Design review of a minibinder against a TonB C-terminal domain-containing protein

The target was a TonB C-terminal domain-containing protein from Chitinophagaceae, possibly a single domain of it.

Target sequence: MKTFLLSILLLGCLSQVSAQNLSVPAEFPGGENAWSHYLDTSFNRQLIISQSTKKDIERFGRTQRVQYSFGIMQDGSIGIITIEGQVSQSIRNEINRVLRTAPKWTPATVNGSPVVYRKKQVSIFTLE

Starting binder sequence: DERFDFAKYIGNPEYAEFAQRFLREYPQLKVARVGDNVYVYFDGRWKFFDEEIAERIRRRKRQ

A model of the two together, with the target as the first chain:
């Protein structure tokens, strides 16, 4: 009798586990592979080389690994671009251009409400 | 005015620890995660959890 009632109580408690908040990440058209391809093909790397000064190469070296972050806004546009550390002006210009001209993303949502989704990125540039 | 630096939030273990401690202090808050992004429900909307939002929550809860 008590064992039966205790088993019913435990089963009832487990069945009361509530739903969690539904979170959907931001997504580029075609997913992460398409995003990587967009970056790989959109940077004008010859322009970066041609705009790099002798002083830039002395300061930054031949190759620069650049970390940056950006927000995918509620409308799917990219904004709030932050480049970590110092970079040549040509690299700064290209990162800003490529991100600001990107196709719109599908924004992130929490329970169906669009939210800003912040993403970190690394790219490698040659200044020659 | 120190500029908001997104790099200090995404993938930053010190900020992740701060967020964790803050949310323990306010267990009534609605919280969500999307990847490395933490959100709180505040003023009728889901907002990215940052130091500005944390300060606004503290000010409201002091009353």
């Amino acid at each position: 009798m008590k064992t039966f009632l205790l088993s019913i109580l435990l089963l009832g408690c487990l069945s009361q586990v509530s739903a969690q908040n539904l979170s959907v990440p931001a997504e580029f058209p075609g997913g992460e592979n398409a995003w990587s391809h967009y970056l790989d093909t959109s940077f004008n790397r010859q322009l970066i080389i041609s705009q790099s000064t002798k002083k830039d190469i002395e300061r930054f070296g031949r190759t620069q690994r650049v970390q940056y972050s950006f927000g995918i806004m509620q409308d799917g546009s990219i904004g709030i671009i932050t480049i970590e550390g110092q970079v040549s002006q040509s690299i700064r210009n290209e990162i800003n251009r490529v991100l600001r001209t990107a196709p719109k993303w599908t924004p992130a949502t929490v329970n169906g409400s669009p939210v800003v989704y912040r993403k970190k990125q690394v790219s490698i540039f040659t200044l020659e | 005015d120190e500029r908001f630096d997104f790099a200090k939030y995404i993938g930053n273990p010190e900020y992740a620890e701060f967020a964790q401690r803050f949310l323990r202090e306010y267990p009534q808050l609605k919280v969500a995660r999307v990847g490395d992004n933490v959100y709180v429900y505040f003023d009728g909307r889901w907002k990215f959890f940052d130091e500005e939002i944390a300060e606004r929550i503290r000010r409201r809860k002091r009353q």

Nothing was measured experimentally; all structures and binding effects are computational predictions.

Against the starting design, the initial parent sequence, p.Tyr39Trp was predicted to make a far poorer binder. Tyr39, on the binder's second strand, had rested against target Val110, Val115 and Val116 and hydrogen-bonded to the Val116 backbone. With tryptophan, no reliable complex emerged. The larger ring may have been unable to fit while keeping that bond.

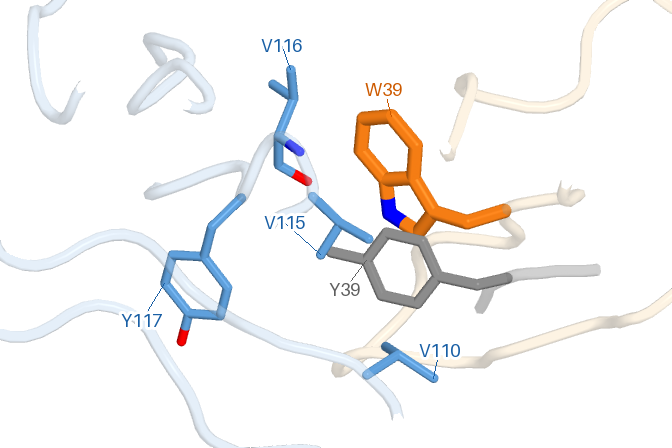
The p.Tyr39Trp change beside target Val110, Val115 and Val116, with the old side chain gray, the new one orange and target residues blue. Dashes in these pictures mark polar contacts in a single prediction; the text goes by what most predictions agree on, which may be fewer bonds.

For p.Ala7Ser + p.Asn37Lys + p.Tyr39Phe, computed binding was much weaker than that of the parent sequence. Binder Ala7, in the first helix, had touched target Glu84, while Asn37, on the second strand, had lain against target Tyr117 and Arg118 and hydrogen-bonded to the Arg118 backbone. The variant could not be placed with confidence. Losing the amide at 37 and the hydroxyl at 39 may have cost both their hydrogen bonds, but no single change could be blamed.

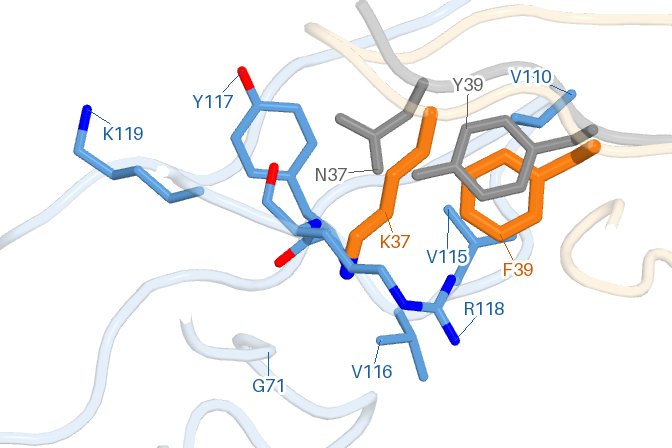
The p.Asn37Lys and p.Tyr39Phe changes, laid onto the earlier pose near target Val116, Tyr117 and Arg118.

The p.Phe6Glu + p.Ala7Val + p.Ile10Leu variant was expected to bind on par with the parent sequence. In the binder's first helix, Glu6 traded phenylalanine's packing on target Ile80 and Arg118 for a salt bridge to Arg118, and Val7 left Glu84 to contact Ile80 and Arg118. In the following loop, Leu10 kept isoleucine's contact with target Arg118 and added Lys119. The gains and losses apparently balanced.

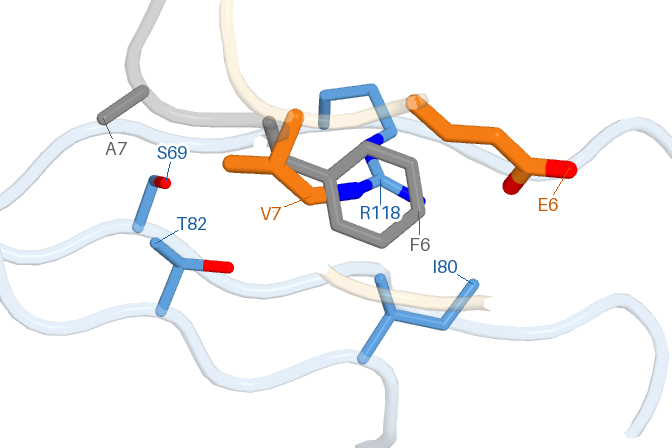
The p.Phe6Glu and p.Ala7Val changes near target Ile80 and Arg118, with the old binder laid onto the new pose.

Comparison of p.Phe6Trp with the parent sequence gave a roughly equivalent prediction. The larger ring retained target Ile80 and Arg118 and reached Gly71 and Val116, and the residue gained a backbone hydrogen bond with Arg118. These extra contacts brought no evident benefit.

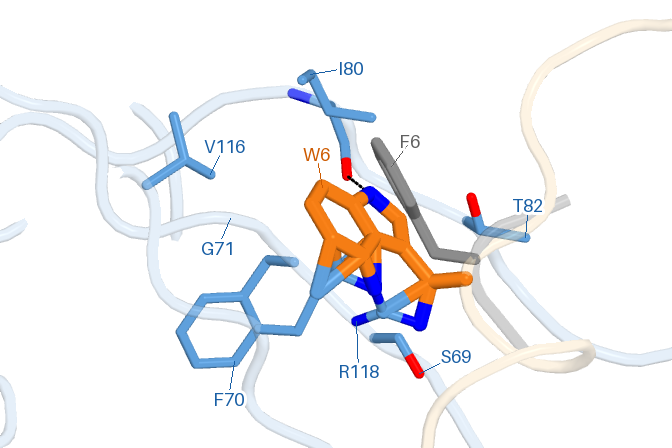
The p.Phe6Trp change among target Gly71, Ile80, Val116 and Arg118.

Against the parent sequence, p.Tyr39Gln was predicted to leave binding essentially unchanged. Glutamine kept the hydrogen bond to the target Val116 backbone but packed only against Val115. The binder shifted, with its Phe6 losing target Ile80 and Arg118 and its Ile10 losing Arg118. A neutral hydrogen-bonding group thus seemed able to stand in for tyrosine.

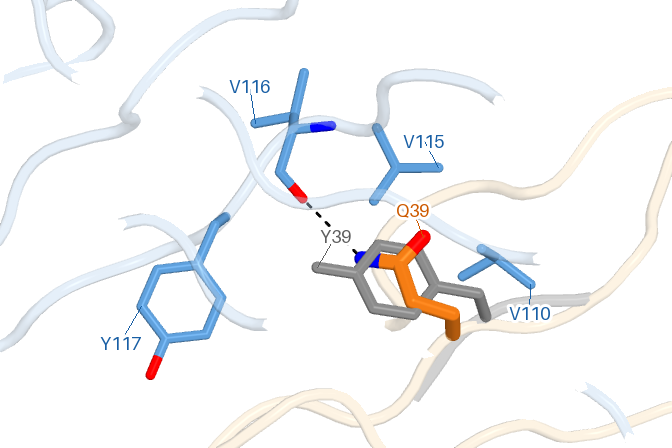
The p.Tyr39Gln change beside target Val110, Val115 and Val116.

For p.Asn37Ala, modelled binding was far weaker than that of the parent sequence. A methyl group could not make asparagine's hydrogen bond to the target Arg118 backbone and offered less surface to Tyr117. No dependable binding arrangement remained, suggesting that this amide anchored the binder to the target strand.

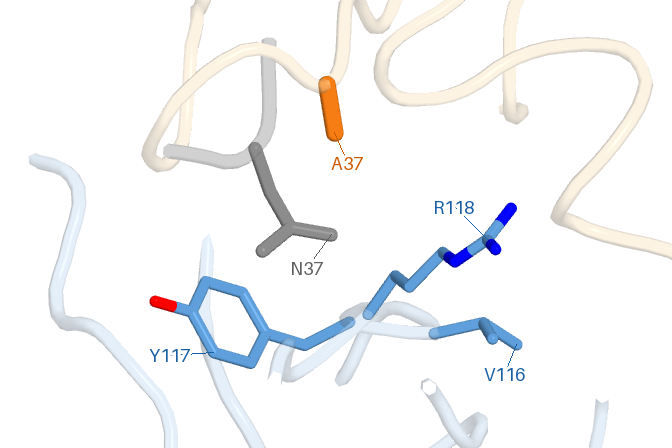
The p.Asn37Ala change beside target Tyr117 and Arg118.

The p.Ile10Asp variant was expected to bind about as well as the parent sequence. Isoleucine had simply leaned on target Arg118, whereas aspartate formed a salt bridge with it and also touched Lys120. The charge suited these basic neighbours, but the cost of shedding water may have offset the attraction.

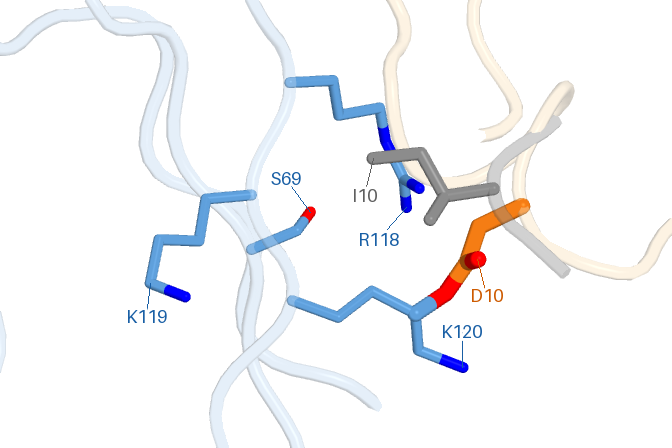
The p.Ile10Asp change near target Arg118 and Lys120.

Comparison of p.Arg33Glu with the parent sequence showed little predicted difference. This residue on the binder's first strand hydrogen-bonded to target Ser23 through its backbone both before and after, which probably explained why reversing its charge was tolerated.

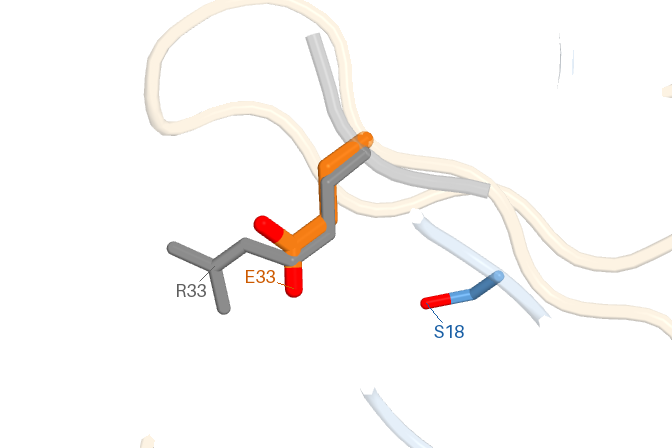
The p.Arg33Glu change near target Ser18, with the old binder laid onto the new pose.

Against the parent sequence, p.Ala7Ser + p.Asn37Glu + p.Phe48Leu was predicted to give a much poorer binder. Binder Ala7 had touched target Glu84, and Phe48, on the third strand, had made no consistent target contact. The variant found no credible placement. Glutamate cannot donate a hydrogen bond as Asn37 could, making it a plausible cause, although the three changes were not separated.

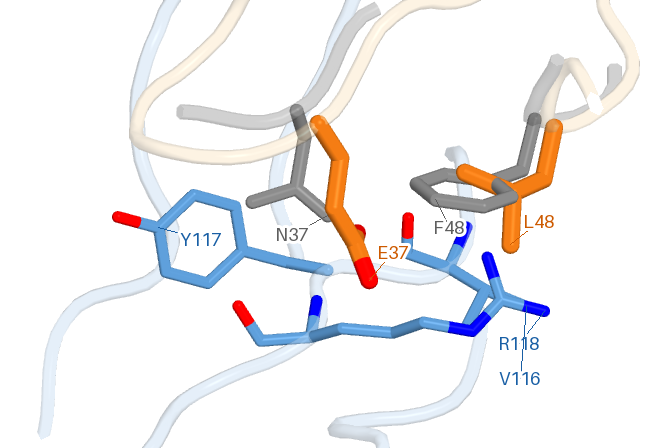
The p.Asn37Glu and p.Phe48Leu changes, laid onto the earlier pose near target Val116, Tyr117 and Arg118.

For p.Tyr39Lys, computed binding fell far below that of the parent sequence. Tyrosine's packing and hydrogen bond gave way to an uncertain complex. Since the similarly flexible but neutral glutamine had been tolerated, a positive charge among the target's valines was the likely problem.

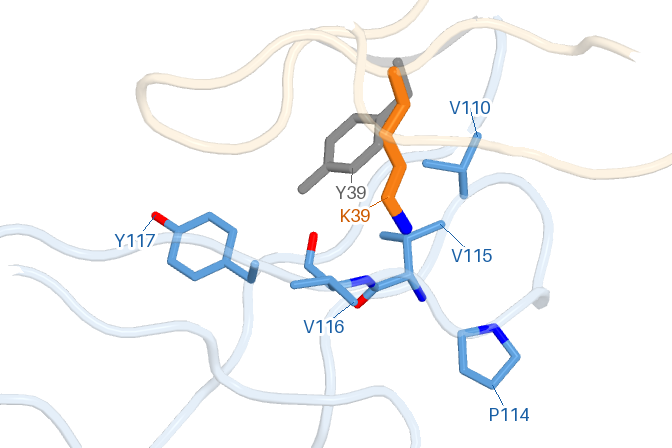
The p.Tyr39Lys change, laid onto the earlier pose beside target Val110, Val115 and Val116.

The p.Lys8Arg variant was expected to bind more strongly than the parent sequence. Lys8, in the binder's first helix, had no persistent target contact, and arginine only grazed target Glu84. Its broader charged group may have helped near that acid, but so faint a contact was a thin explanation. This variant became the parent sequence.

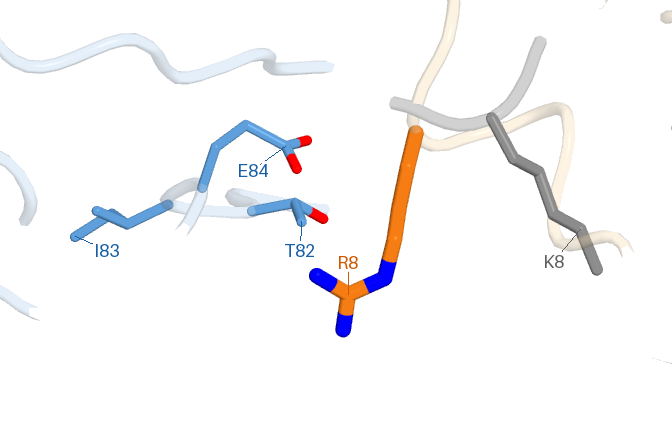
The p.Lys8Arg change near target Thr82, Ile83 and Glu84.

Comparison of p.Trp46Gln with the new parent sequence gave a far worse prediction. Trp46, on the binder's third strand, had covered target Asn21 and Val110, and without it the binder had no well-defined position. Glutamine probably lacked the broad, rigid surface needed to span both.

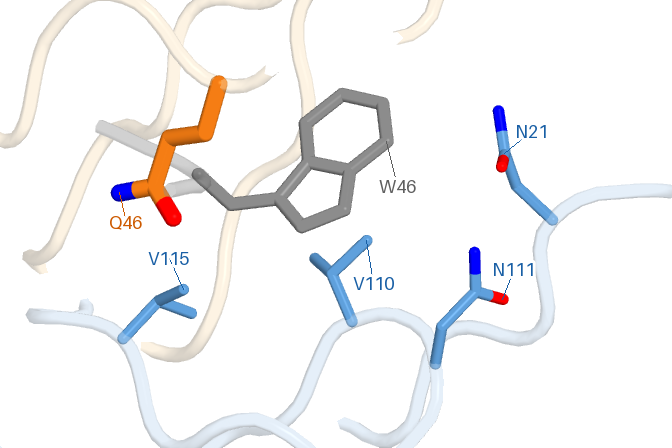
The p.Trp46Gln change, laid onto the earlier pose near target Asn21 and Val110.

Against the parent sequence, p.Ala7Glu was predicted to leave binding about the same. In this background alanine only brushed target Ser69. The longer glutamate packed against Thr82 but formed no salt bridge, so its charge apparently contributed little.

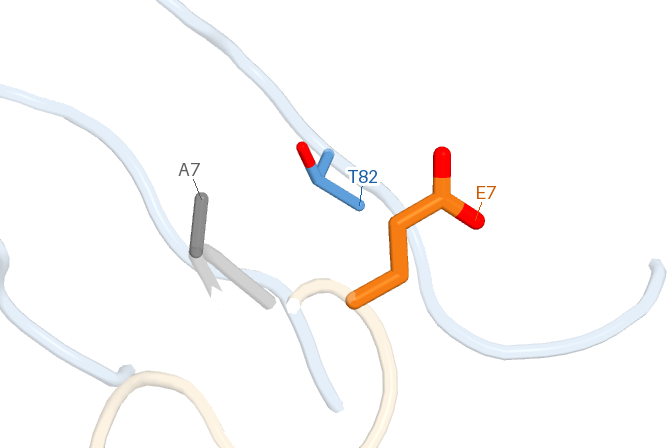
The p.Ala7Glu change beside target Thr82, with the old binder laid onto the new pose.

For p.Ala7Glu + p.Ile10Leu + p.Tyr39Asn, modelled binding was stronger than that of the parent sequence. The binder shifted, and its Glu7 now hydrogen-bonded to target Ser69, touched Thr82 and formed a salt bridge with Arg118. Leu10 packed on target Arg118 as isoleucine had. Asn39 only skimmed the three target valines, losing tyrosine's hydrogen bond, while the binder's loop residue Asp36 gained one to target Tyr117. The smaller residue at 39 may have let the binder reseat. Glu7 alone had not helped, and neither other change was isolated, so the credit belonged to the combination. All three were carried into the parent sequence.

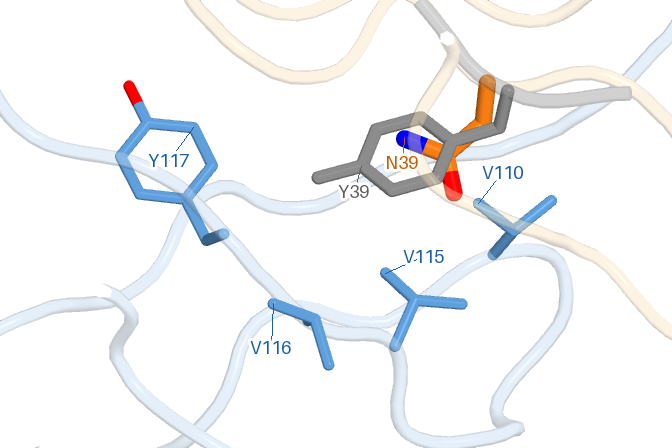
The p.Tyr39Asn change beside target Val110, Val115 and Val116.

The p.Ala32Tyr variant was expected to bind much more weakly than the parent sequence. Ala32, on the binder's first strand, had sat against target Asn21, next to the backbone link between binder Arg33 and target Ser23. Tyrosine yielded no convincing complex, probably because the space was too tight for a ring.

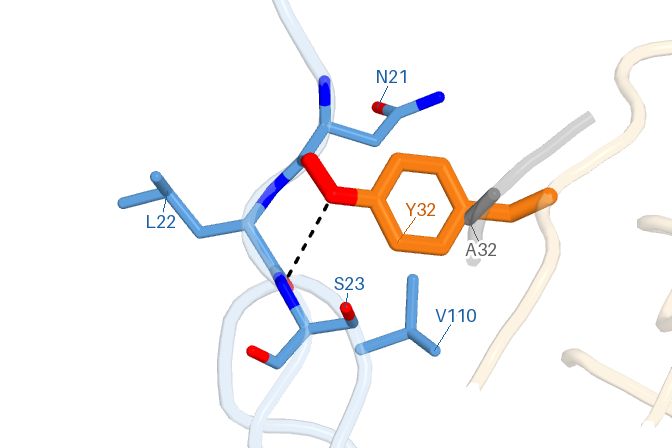
The p.Ala32Tyr change near target Asn21, Ser23 and Val110.

Comparison of p.Glu7Leu with the parent sequence gave a better binding prediction. Glutamate's contacts with target Ser69, Thr82 and Arg118 all disappeared, and leucine made no lasting replacement. The binder moved again: its Asp36 exchanged the earlier hydrogen bond to target Tyr117 for a backbone one, and its Phe48 gained packing on target Val116. Any benefit therefore seemed indirect, perhaps from better seating of the strands. Leu7 was kept in the parent sequence.

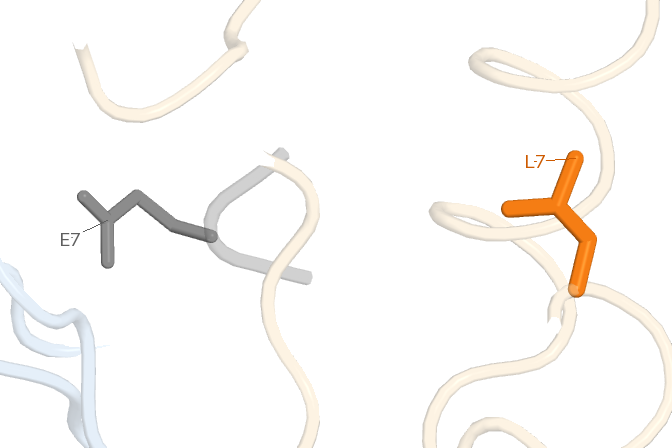
The p.Glu7Leu change, with the old binder laid onto the new pose and no target residue close enough to draw.

Against that parent sequence, p.Leu7Arg was predicted to make a poorer binder. Where leucine had no regular target contact, arginine just reached target Glu84, and binder Ala32 moved from target Asn21 to Val110. These small differences did not clearly explain the decline, and Leu7 was retained.

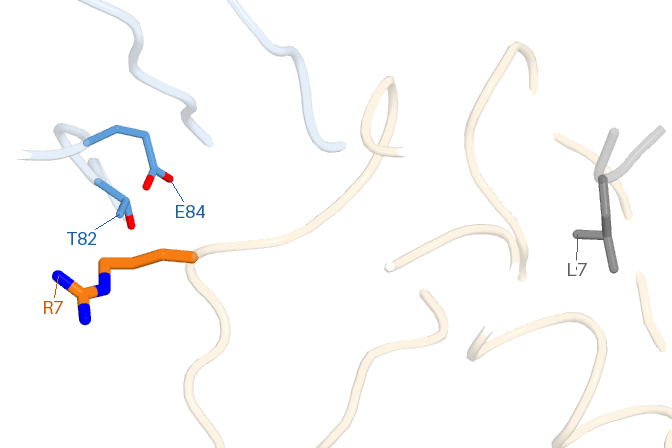
The p.Leu7Arg change near target Thr82 and Glu84, with the old binder laid onto the new pose.

The best design overall was p.Ala7Leu + p.Lys8Arg + p.Ile10Leu + p.Tyr39Asn. It had a confidently modelled interface and was predicted to bind far better than the starting design.

Final binder sequence: DERFDFLRYLGNPEYAEFAQRFLREYPQLKVARVGDNVNVYFDGRWKFFDEEIAERIRRRKRQ

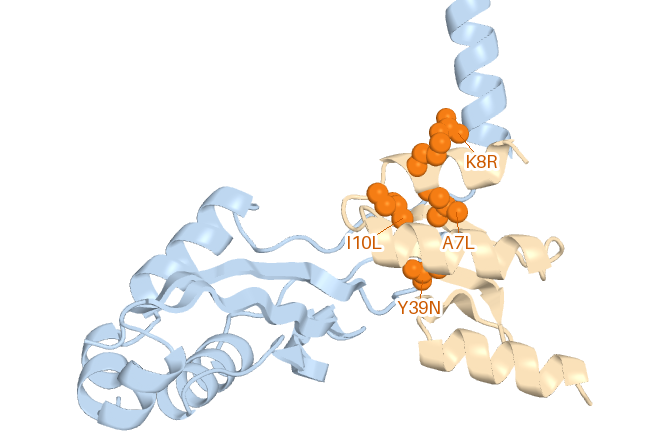
The final complex, with the target pale blue, the binder pale orange and side chains that differ from the start as orange spheres.

Overall, the predictions favored an interface carried by the binder's strands and the loop at position 36. Asn37 packed on target Tyr117 and bonded to the Arg118 backbone, and every variant replacing it was predicted to fare far worse. Binder Val34 lay against target Ser23 and Tyr117, while Arg33 and Asp36 made backbone hydrogen bonds to those residues, respectively. The side-chain charge at 33 seemed unimportant. Aromatic surface came from binder Trp46, over target Asn21 and Val110, and Phe48, against target Val116 and Arg118, although Phe48 was never changed alone.

The predictions also favored a small residue at binder position 32 and a neutral polar one at 39, where tyrosine and glutamine were comparable and asparagine featured in the best design. Leucine at 7 and arginine at 8 were preferred despite little direct contact, whereas added packing or salt bridges at 6 and 10 brought no clear gain. The modelled results argued against replacing Asn37, shrinking Trp46, adding bulk at 32, placing tryptophan or lysine at 39, and putting arginine at 7.